Substitutions in a nanobody against a fungal carboxypeptidase Y inhibitor

The target is a carboxypeptidase Y inhibitor from Sordariomycetes, possibly a single domain of it: MLWRSALLVVAQLGSVIGREQQMLGSDGHSLDEIRDKLLEAEVIPTVIDDFPPALALSASWKHDSADLGNTLKPDHLKKAPKIHLDHVKSDPSLEAVLKKKMTYVIVLTDPDAPSRDDPKWSEFCHWIAVGTAKTSSKTTNCSSKKHRKSKKSKNHLKDLVKYKAPAPPPKTGKHRYVFLAFVAANGTTEKLHLSKPGERKHWGSEKPVHGVREWAHENGLAPVAANFIYAQNEEQ

The starting binder is a nanobody (VHH) of 116 residues: QLQLVESGGGLVQAGGSLRLSCTASGSTYVMGWFRQGPGKEREFVAPINWIGGSTYYVDSVKGRFTISRDNAKNTLYLQMNSLKSEDTAVYYCAASAFPGLGILYWGKGTRVTVSS

The predicted pose of the binder on its target:
Amino acid sequence: MLWRSALLVVAQLGSVIGREQQMLGSDGHSLDEIRDKLLEAEVIPTVIDDFPPALALSASWKHDSADLGNTLKPDHLKKAPKIHLDHVKSDPSLEAVLKKKMTYVIVLTDPDAPSRDDPKWSEFCHWIAVGTAKTSSKTTNCSSKKHRKSKKSKNHLKDLVKYKAPAPPPKTGKHRYVFLAFVAANGTTEKLHLSKPGERKHWGSEKPVHGVREWAHENGLAPVAANFIYAQNEEQ
Amino acid sequence: QLQLVESGGGLVQAGGSLRLSCTASGSTYVMGWFRQGPGKEREFVAPINWIGGSTYYVDSVKGRFTISRDNAKNTLYLQMNSLKSEDTAVYYCAASAFPGLGILYWGKGTRVTVSS
């Protein structure tokens, strides 16, 4: 608590006492901390250009959840995770605008395929899902059962590219598995018409080292949230 | 709610310089400066995107004003040189905190008075 306040000392100009509280997502991380973790892990700029996160992205499985660079076992990641996007509760003006029906694009990508040292298949597209996620709960933790029920029973998220679980090859070390959420860069709430990558390697490009950054640009998308995990094969 | 606080305004002689600051309570995508002179409509001065790029300046300030930002401090700047009496105005900081949205947030303004 105290060290976080000291690290964000600029927020103490006068009566700005709620900076940490205003910026916290459902998992307790500030939006500035999310960006710092992405920089630390070189997700920025390897996967995505620098951006100011506007939402917190939660991804959870039966036994585990993403927490900005924790290492998870592939056996726990076999089914698509429950995705939740949290608004910053202390910003009523933004919250009111975001209550409108927004289309969100969720992706999972691996920049380290087949390994971080020789990423010649990078990026590997693991998932692209699209939804009209207007109903993210205000500040409550709806990350688990409720969000997944909405997704399954009401087609909250529809796959453009089906979820392929992280399965890093033996002897390739840890891979970064990066979750990103996008919205239309022009702010439209209309249905998005997104291109489908023809294959998972290079996001369907014939060019080496092609991934979500290029795909998002081609589809008029801007990033608003991110999270990530590490995963590795048991055999190293 | 995102809050914007301007500072650095004041009284200055024509030909002088001022640097305006605007501190935001959180991260922003696009920021910019507007100004409103006595008896005039609020007018756009200059924008700046997240990575520090700017697209243009209103003609009356080109070559004299420079917009910049420091994302580590969530602070927007306007360096104003070679000030003229016509630059007398209340200067407003403005921001959008989400992609594709227009200006959603305004500061209360800081007054600049340029005397001859």
């Amino acid at each position: 608590m105290l060290w976080r306040s000291a690290l964000l000392v600029v927020a103490q100009l006068g009566s700005v006492i709620g900076r940490e509280q205003q910026m916290l997502g459902s998992d307790g991380h500030s939006l500035d901390e999310i960006r710092d973790k992405l920089l630390e892990a070189e997700v920025i700029p390897t996967v995505i250009d620098d951006f100011p996160p506007a939402l917190a992205l939660s991804a959870s499985w039966k036994h585990d959840s993403a927490d900005l660079g924790n290492t998870l076992k592939p056996d726990h990641l076999k089914k698509a995770p429950k995705i939740h996007l949290d608004h910053v509760k202390s910003d009523p003006s933004l919250e009111a605008v975001l209550k409108k029906k927004m289309t969100y694009v969720i992706v999972l990508t691996d920049p380290d395929a087949p390994s971080r040292d020789d990423p010649k298949w990078s990026e590997f597209c693991h998932w692209i899902a699209v939804g009209t996620a207007k109903t993210s709960s205000k500040t409550t933790n709806c990350s688990s059962k409720k969000h997944r029920k909405s997704k399954k029973s009401k087609n909250h998220l529809k796959d453009l590219v089906k979820y392929k679980a992280p399965a890093p090859p033996p002897k390739t070390g840890k891979h970064r598995y990066v979750f990103l959420a996008f919205v239309a860069a022009n702010g439209t709430t209309e249905k998005l018409h997104l291109s489908k990558p023809g294959e998972r390697k290079h996001w369907g490009s014939e060019k080496p080292v092609h991934g979500v950054r290029e795909w998002a640009h081609e589809n008029g998308l801007a990033p608003v949230a991110a999270n990530f995990i590490y995963a590795q094969n048991e055999e190293q | 709610q995102l809050q914007l606080v301007e500072s650095g305004g004041g009284l200055v002689q024509a030909g002088g310089s001022l640097r305006l600051s605007c501190t935001a309570s959180g991260s922003t995508y696009v920021m910019g400066w507007f100004r409103q002179g006595p008896g005039k409509e609020r007018e756009f001065v200059a924008p700046i995107n997240w990575i520090g790029g700017s697209t243009y300046y209103v003609d009356s300030v080109k070559g004299r004003f420079t917009i910049s930002r420091d994302n580590a401090k969530n602070t927007l700047y306007l360096q104003m040189n070679s000030l003229k009496s016509e630059d007398t105005a209340v200067y407003y900081c403005a921001a959008s905190a989400f992609p594709g949205l227009g200006i959603l947030y305004w500061g209360k303004g800081t007054r600049v008075t340029v005397s001859s």

Residues are numbered sequentially along each chain, not by an antibody scheme. The site on the target includes a hydrophobic patch formed by Ala54, Leu55, Leu94, Val97, Leu98, Val183, Ala222 and Val224. It is bordered by a loop running through Asp50, Phe51 and Pro52, and by a polar edge at Asp91 and Ser93. All structures and binding effects here are computed estimates, which only experiments could confirm. Each trial alters the working design, meaning the best so far, and is compared with it.

Trial 1 combines W50S and G100F. The binder's Trp50 lies against target Arg35, Asp50, Phe51 and Pro52 and hydrogen bonds to Asp50, while its Gly100 makes a backbone hydrogen bond with target Ala185. The variant ranks far worse, and no reliable bound arrangement emerges. Serine probably gives up the broad surface of the indole ring, and phenylalanine may crowd a close backbone approach, but the two effects cannot be separated.

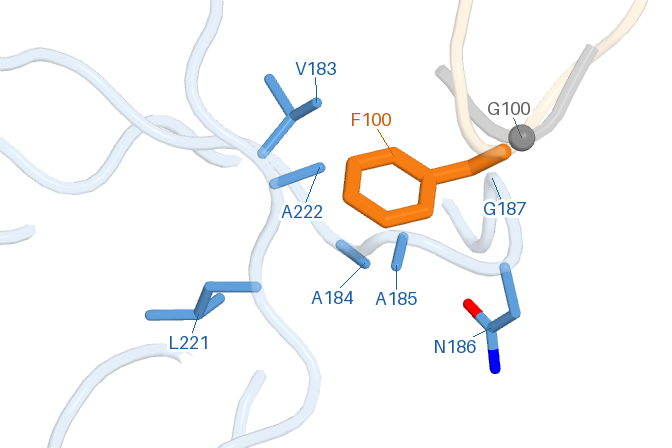
G100F overlaid on the earlier pose near target Val183, Ala185 and Ala222, with the old side chain gray, the new one orange and target residues blue. The close-ups each come from a single predicted structure, whose polar contacts are dashed; the text follows the consensus of the predictions, so the two can differ.

Trial 2 makes T28I and Y105R. In the binder, Thr28 only grazes target Pro52, and Tyr105 hydrogen bonds to target Asp91. Predicted affinity is much lower, with the binder's placement uncertain. Arginine might seem a natural partner for aspartate, but a complementary charge helps only if the geometry suits it. Either substitution could be responsible.

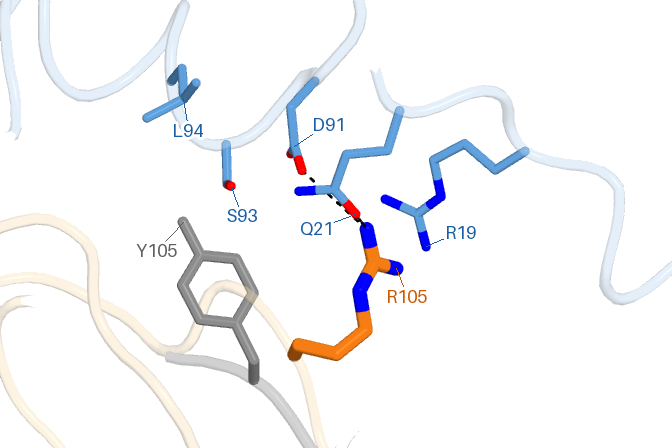
Y105R with target Arg19, Asp91 and Ser93.

Trial 3 pairs Y29G with W50F. The binder's Tyr29 rests on target Pro52 and hydrogen bonds to the backbones of Pro52 and Pro223, while Trp50 covers the same Pro52 loop. The predicted effect is strongly negative, and new contacts cannot be assigned. Both substitutions shrink side chains that meet this loop, so lost packing is a plausible cause.

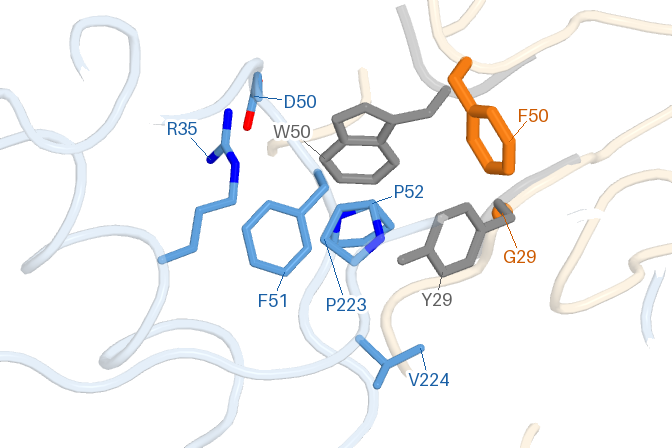
W50F and Y29G overlaid on the earlier pose, with target Arg35, Asp50, Pro52 and Pro223.

Trial 4 tests Y105W alone, replacing the tyrosine that bonds to target Asp91. It ranks worse and yields no dependable pose. Tryptophan is still aromatic but is bulkier and lacks the hydroxyl, which suggests that this polar edge prefers the shape or hydrogen bonding geometry of tyrosine.

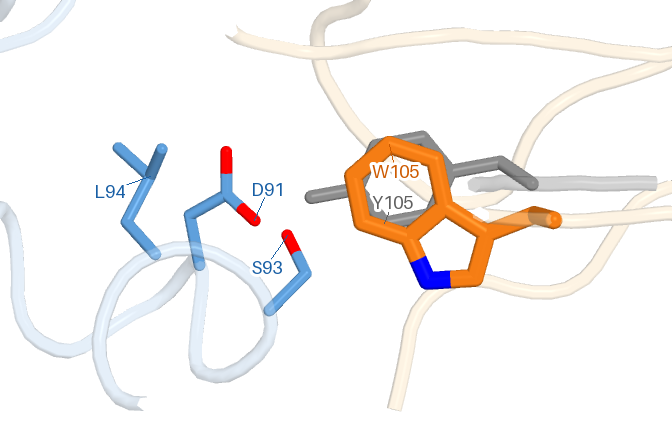
Y105W beside target Asp91, Ser93 and Leu94.

Trial 5, Y29V, replaces the tyrosine that meets target Pro52 and Pro223. Predicted affinity is far lower, and the complex is too uncertain to read. Hydrophobicity alone seems insufficient here: a short, branched valine probably cannot reach across the proline as a ring does.

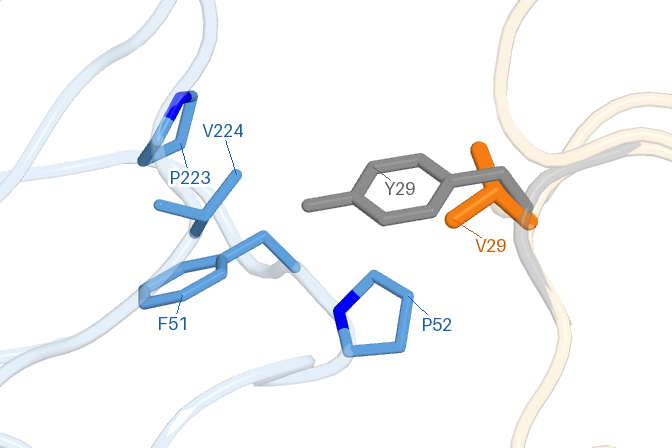
Y29V overlaid on the earlier pose, with target Phe51, Pro52, Pro223 and Val224.

Trial 6 introduces S27M and Y29W. The binder's Ser27 has only marginal contact with target Asp32 and Pro52, while Tyr29 supplies the ring packing and hydrogen bonds described above. The variant ranks better and becomes the working design. In a shifted pose, Met27 lies against target Leu31, Asp32, Pro52 and Pro53, and Trp29 against Pro52 and Ala222. The added nonpolar contact appears to outweigh the loss of the tyrosine's hydrogen bonds, although neither substitution can be credited alone.

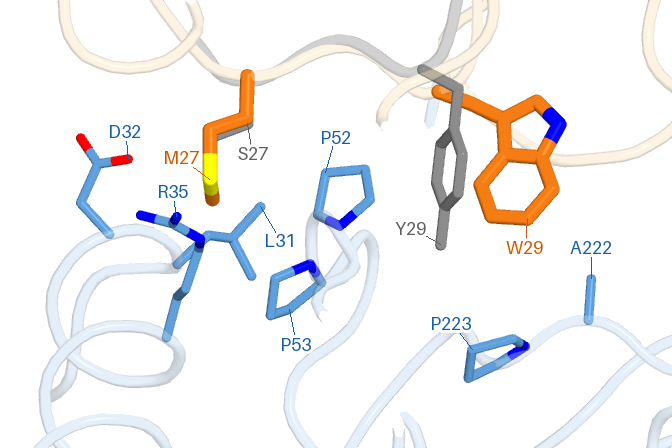
Y29W and S27M among target Leu31, Asp32, Pro52, Pro53 and Ala222.

Trial 7 makes A97R and L104Q. The binder's Ala97 scarcely reaches target Ala54, and its Leu104 sits against target Ser93. The predicted effect is positive, so both are carried forward. The pose moves again: Arg97 forms a salt bridge with target Asp91 and leans on Leu94, while Gln104 only brushes target Ser93 and Val97. The binder's Gln1 also gains a backbone hydrogen bond with target Ser90. The new charge pair is an attractive explanation, though this trial does not isolate it.

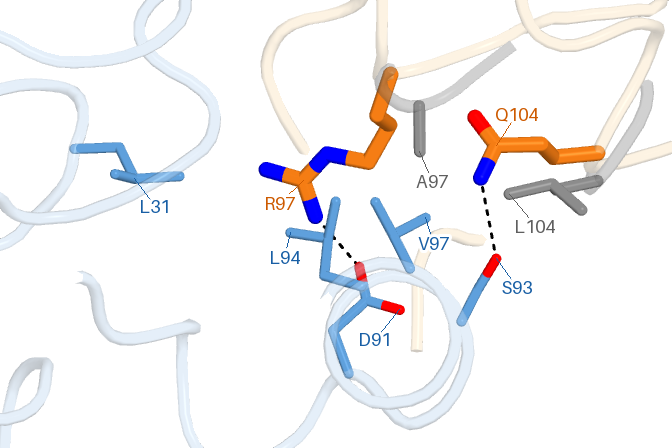
A97R and L104Q with target Asp91, Ser93, Leu94 and Val97.

Trial 8 combines M27Y and W50L. The binder's Met27 spans target Leu31, Asp32, Pro52 and Pro53, and Trp50 still covers Arg35 and the Asp50 loop. The result ranks far worse, without a trustworthy pose. Leucine cannot reproduce the indole's flat face or hydrogen bond, and a rigid tyrosine may fit poorly where flexible methionine lay. Either or both may matter.

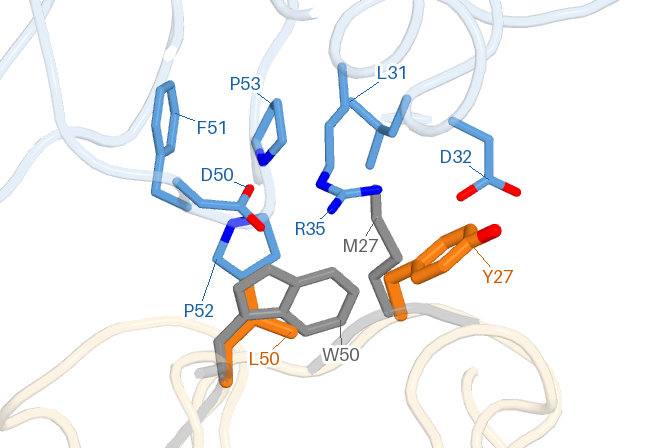
M27Y and W50L overlaid on the earlier pose, with target Leu31, Arg35, Asp50 and Pro52.

Trial 9 is F98G. The binder's Phe98 sits in the hydrophobic patch among target Ala54, Leu55, Leu94, Val97, Met102, Val183 and Val224. Predicted affinity is much lower, and no convincing complex is found. Glycine presumably leaves the patch uncovered and may also loosen the binder's loop.

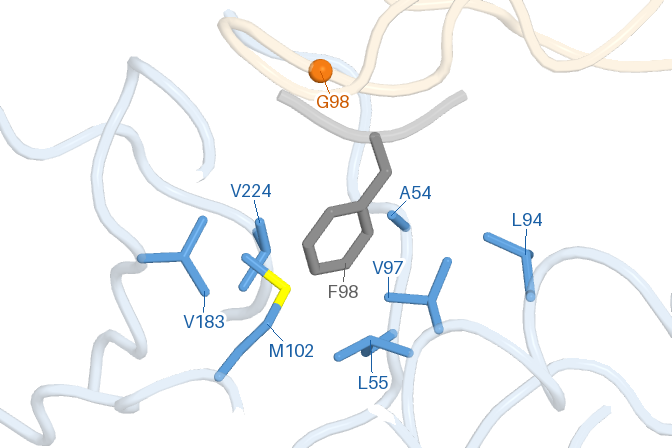
F98G overlaid on the earlier pose, with target Leu55, Leu94, Val183 and Val224.

Trial 10 pairs T28P with I51V. These binder residues are peripheral, Thr28 just skimming target Pro52 and Ile51 target Asp50. The predicted effect is strongly negative. The pose shifts, neither new residue keeps a steady contact, and the binder's Trp50 gains a hydrogen bond to the backbone of target Asp50. The contacts do not explain the loss; a change in the binder's loop shape or internal packing is one possibility.

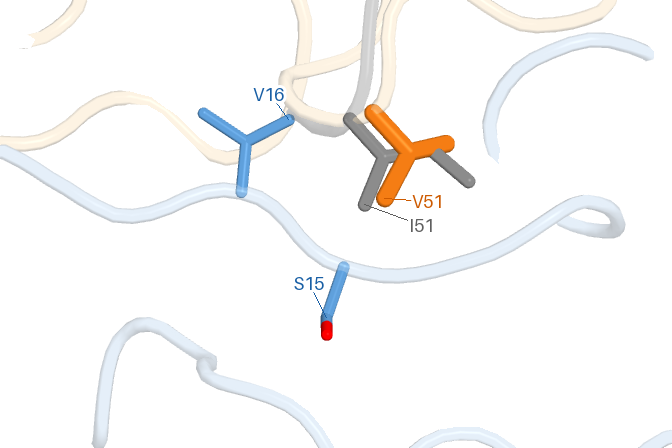
I51V with the old binder overlaid on the new pose, near target Ser15 and Val16.

Trial 11 makes T28F and P99E. The binder's Thr28 lightly touches target Pro52, whereas Pro99 nestles against target Val183, Ala222 and Val224. This variant ranks far worse. Phe28 adds little contact, and in an altered pose Glu99 only grazes target Leu2, Trp3 and Ala185. The binder's Val30, Phe34 and Phe44 now meet target Trp3, but its Gln1, Trp29 and Arg97 lose their respective contacts with Ser90, Ala222 and Leu94. Burying a carboxylate in a nonpolar patch is costly and may drive the rearrangement, though Phe28 could contribute.

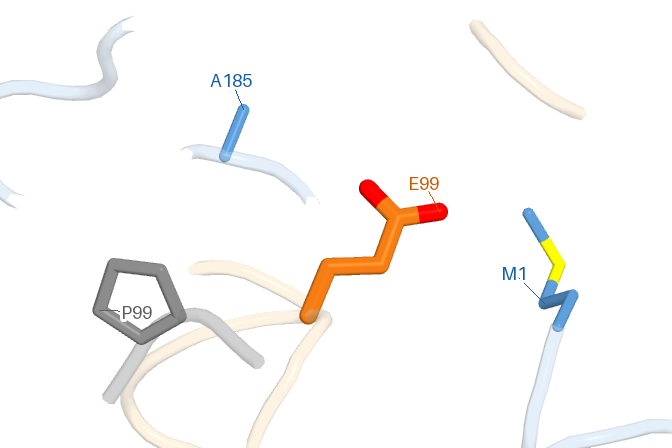
P99E with the old binder overlaid on the new pose, near target Met1 and Ala185.

Trial 12 tests R97M, replacing the arginine that pairs with target Asp91 and leans on Leu94. Predicted affinity is far lower. Met97 makes only slight contact with target Ala54, and the binder's Gln1, Met27 and Tyr105 lose their respective interactions with Ser90, Asp32 and Ser93. Methionine is long but uncharged, so arginine's charged tip is probably what counts, which supports the proposed reading of trial 7.

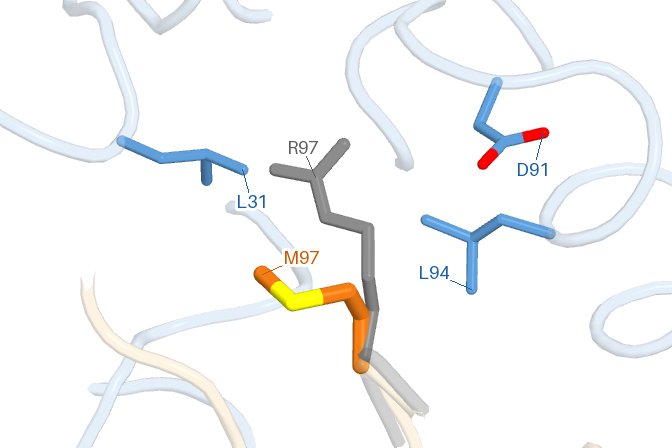
R97M with target Leu31, Asp91 and Leu94.

Trial 13 is L101F, at a binder leucine that rests on target Val97. It ranks better and joins the working design. Phe101 keeps that contact and extends to target Lys100, Met102 and Gly187, so the larger ring likely covers more of the patch's rim. Elsewhere, target Glu20 gains a backbone hydrogen bond with the binder's Ser25 and a salt bridge with its Arg97, and Phe98 picks up target Leu98. These gains apparently outweigh the loss of Met27's contact with target Asp32 and Tyr105's hydrogen bond to target Ser93.

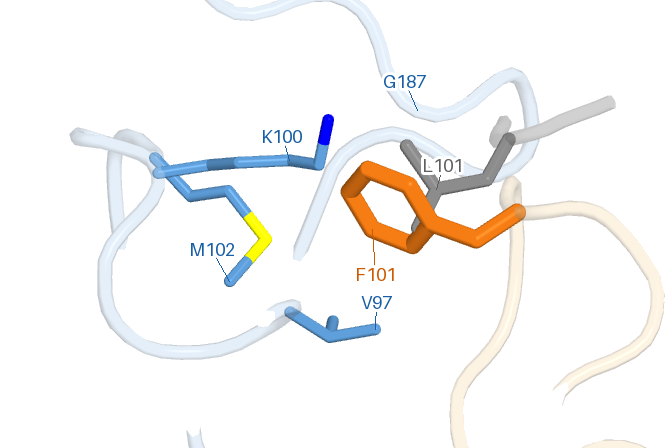
L101F among target Val97, Lys100, Met102 and Gly187.

Trial 14 combines W50F and Q104T. The binder's Trp50 has its original contacts, and Gln104 now lies against target Val97, with a backbone hydrogen bond to Ser93. The predicted effect is strongly negative. Phe50 touches the same residues as tryptophan but lacks the hydrogen bond to target Asp50, and Thr104 makes no lasting contact. The binder's Met27 regains target Asp32, while its Ser25 loses Glu20 and its Phe101 loses Gly187. Missing hydrogen bonds are a likely cause, but the cost cannot be assigned to one substitution.

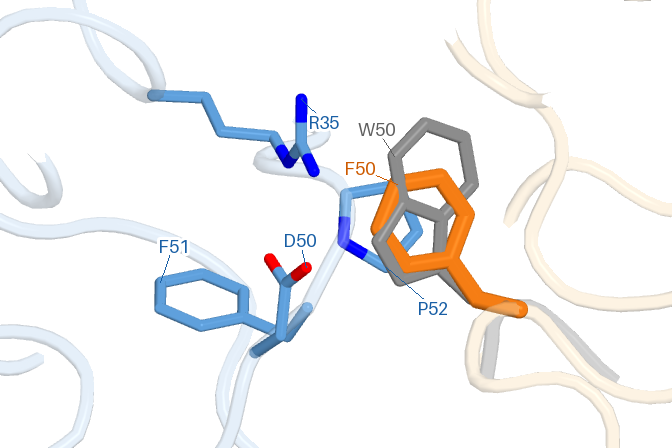
W50F with target Arg35, Asp50, Phe51 and Pro52.

The best design overall comes from trial 13 and carries S27M, Y29W, A97R, L101F and L104Q. It ranks far better than the start, and its interface is predicted with confidence.

Its sequence is: QLQLVESGGGLVQAGGSLRLSCTASGMTWVMGWFRQGPGKEREFVAPINWIGGSTYYVDSVKGRFTISRDNAKNTLYLQMNSLKSEDTAVYYCAASRFPGFGIQYWGKGTRVTVSS

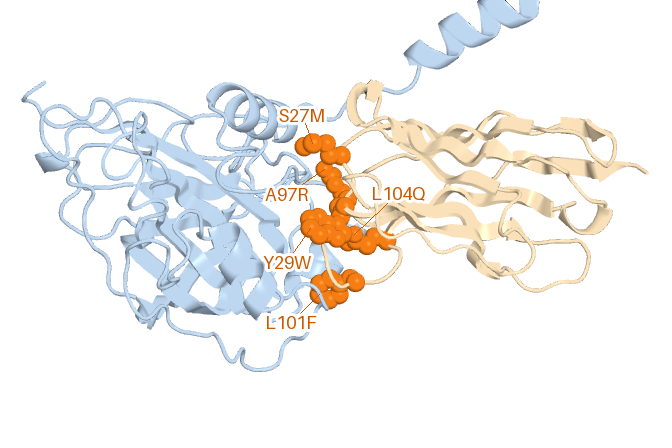
The final complex, with the target pale blue, the binder pale orange and the side chains that differ from the start as orange spheres.

Against this target, the predictions favor a binder that covers the hydrophobic patch with a nonpolar loop: Phe98 at the center, Pro99 beside it and Phe101 at the rim, with Gly100 pairing its backbone with target Ala185. Around target Pro52 they favor large aromatic residues, Trp29 and Trp50, together with flexible Met27. Every variant lacking Trp50 ranks far worse, although each also carries another substitution. At the polar edge they favor a positive Arg97 to pair with target Asp91 and Glu20, and Tyr105 to hydrogen bond with Asp91.

The predictions argue against small side chains at binder positions 29 and 98, losing the charge at 97, and tryptophan at 105. On the weaker evidence of paired substitutions, they also disfavor charge at 99 and bulk at 100. Even peripheral positions such as 28 and 51 call for care, since little contact with the target does not mean a residue is free to change.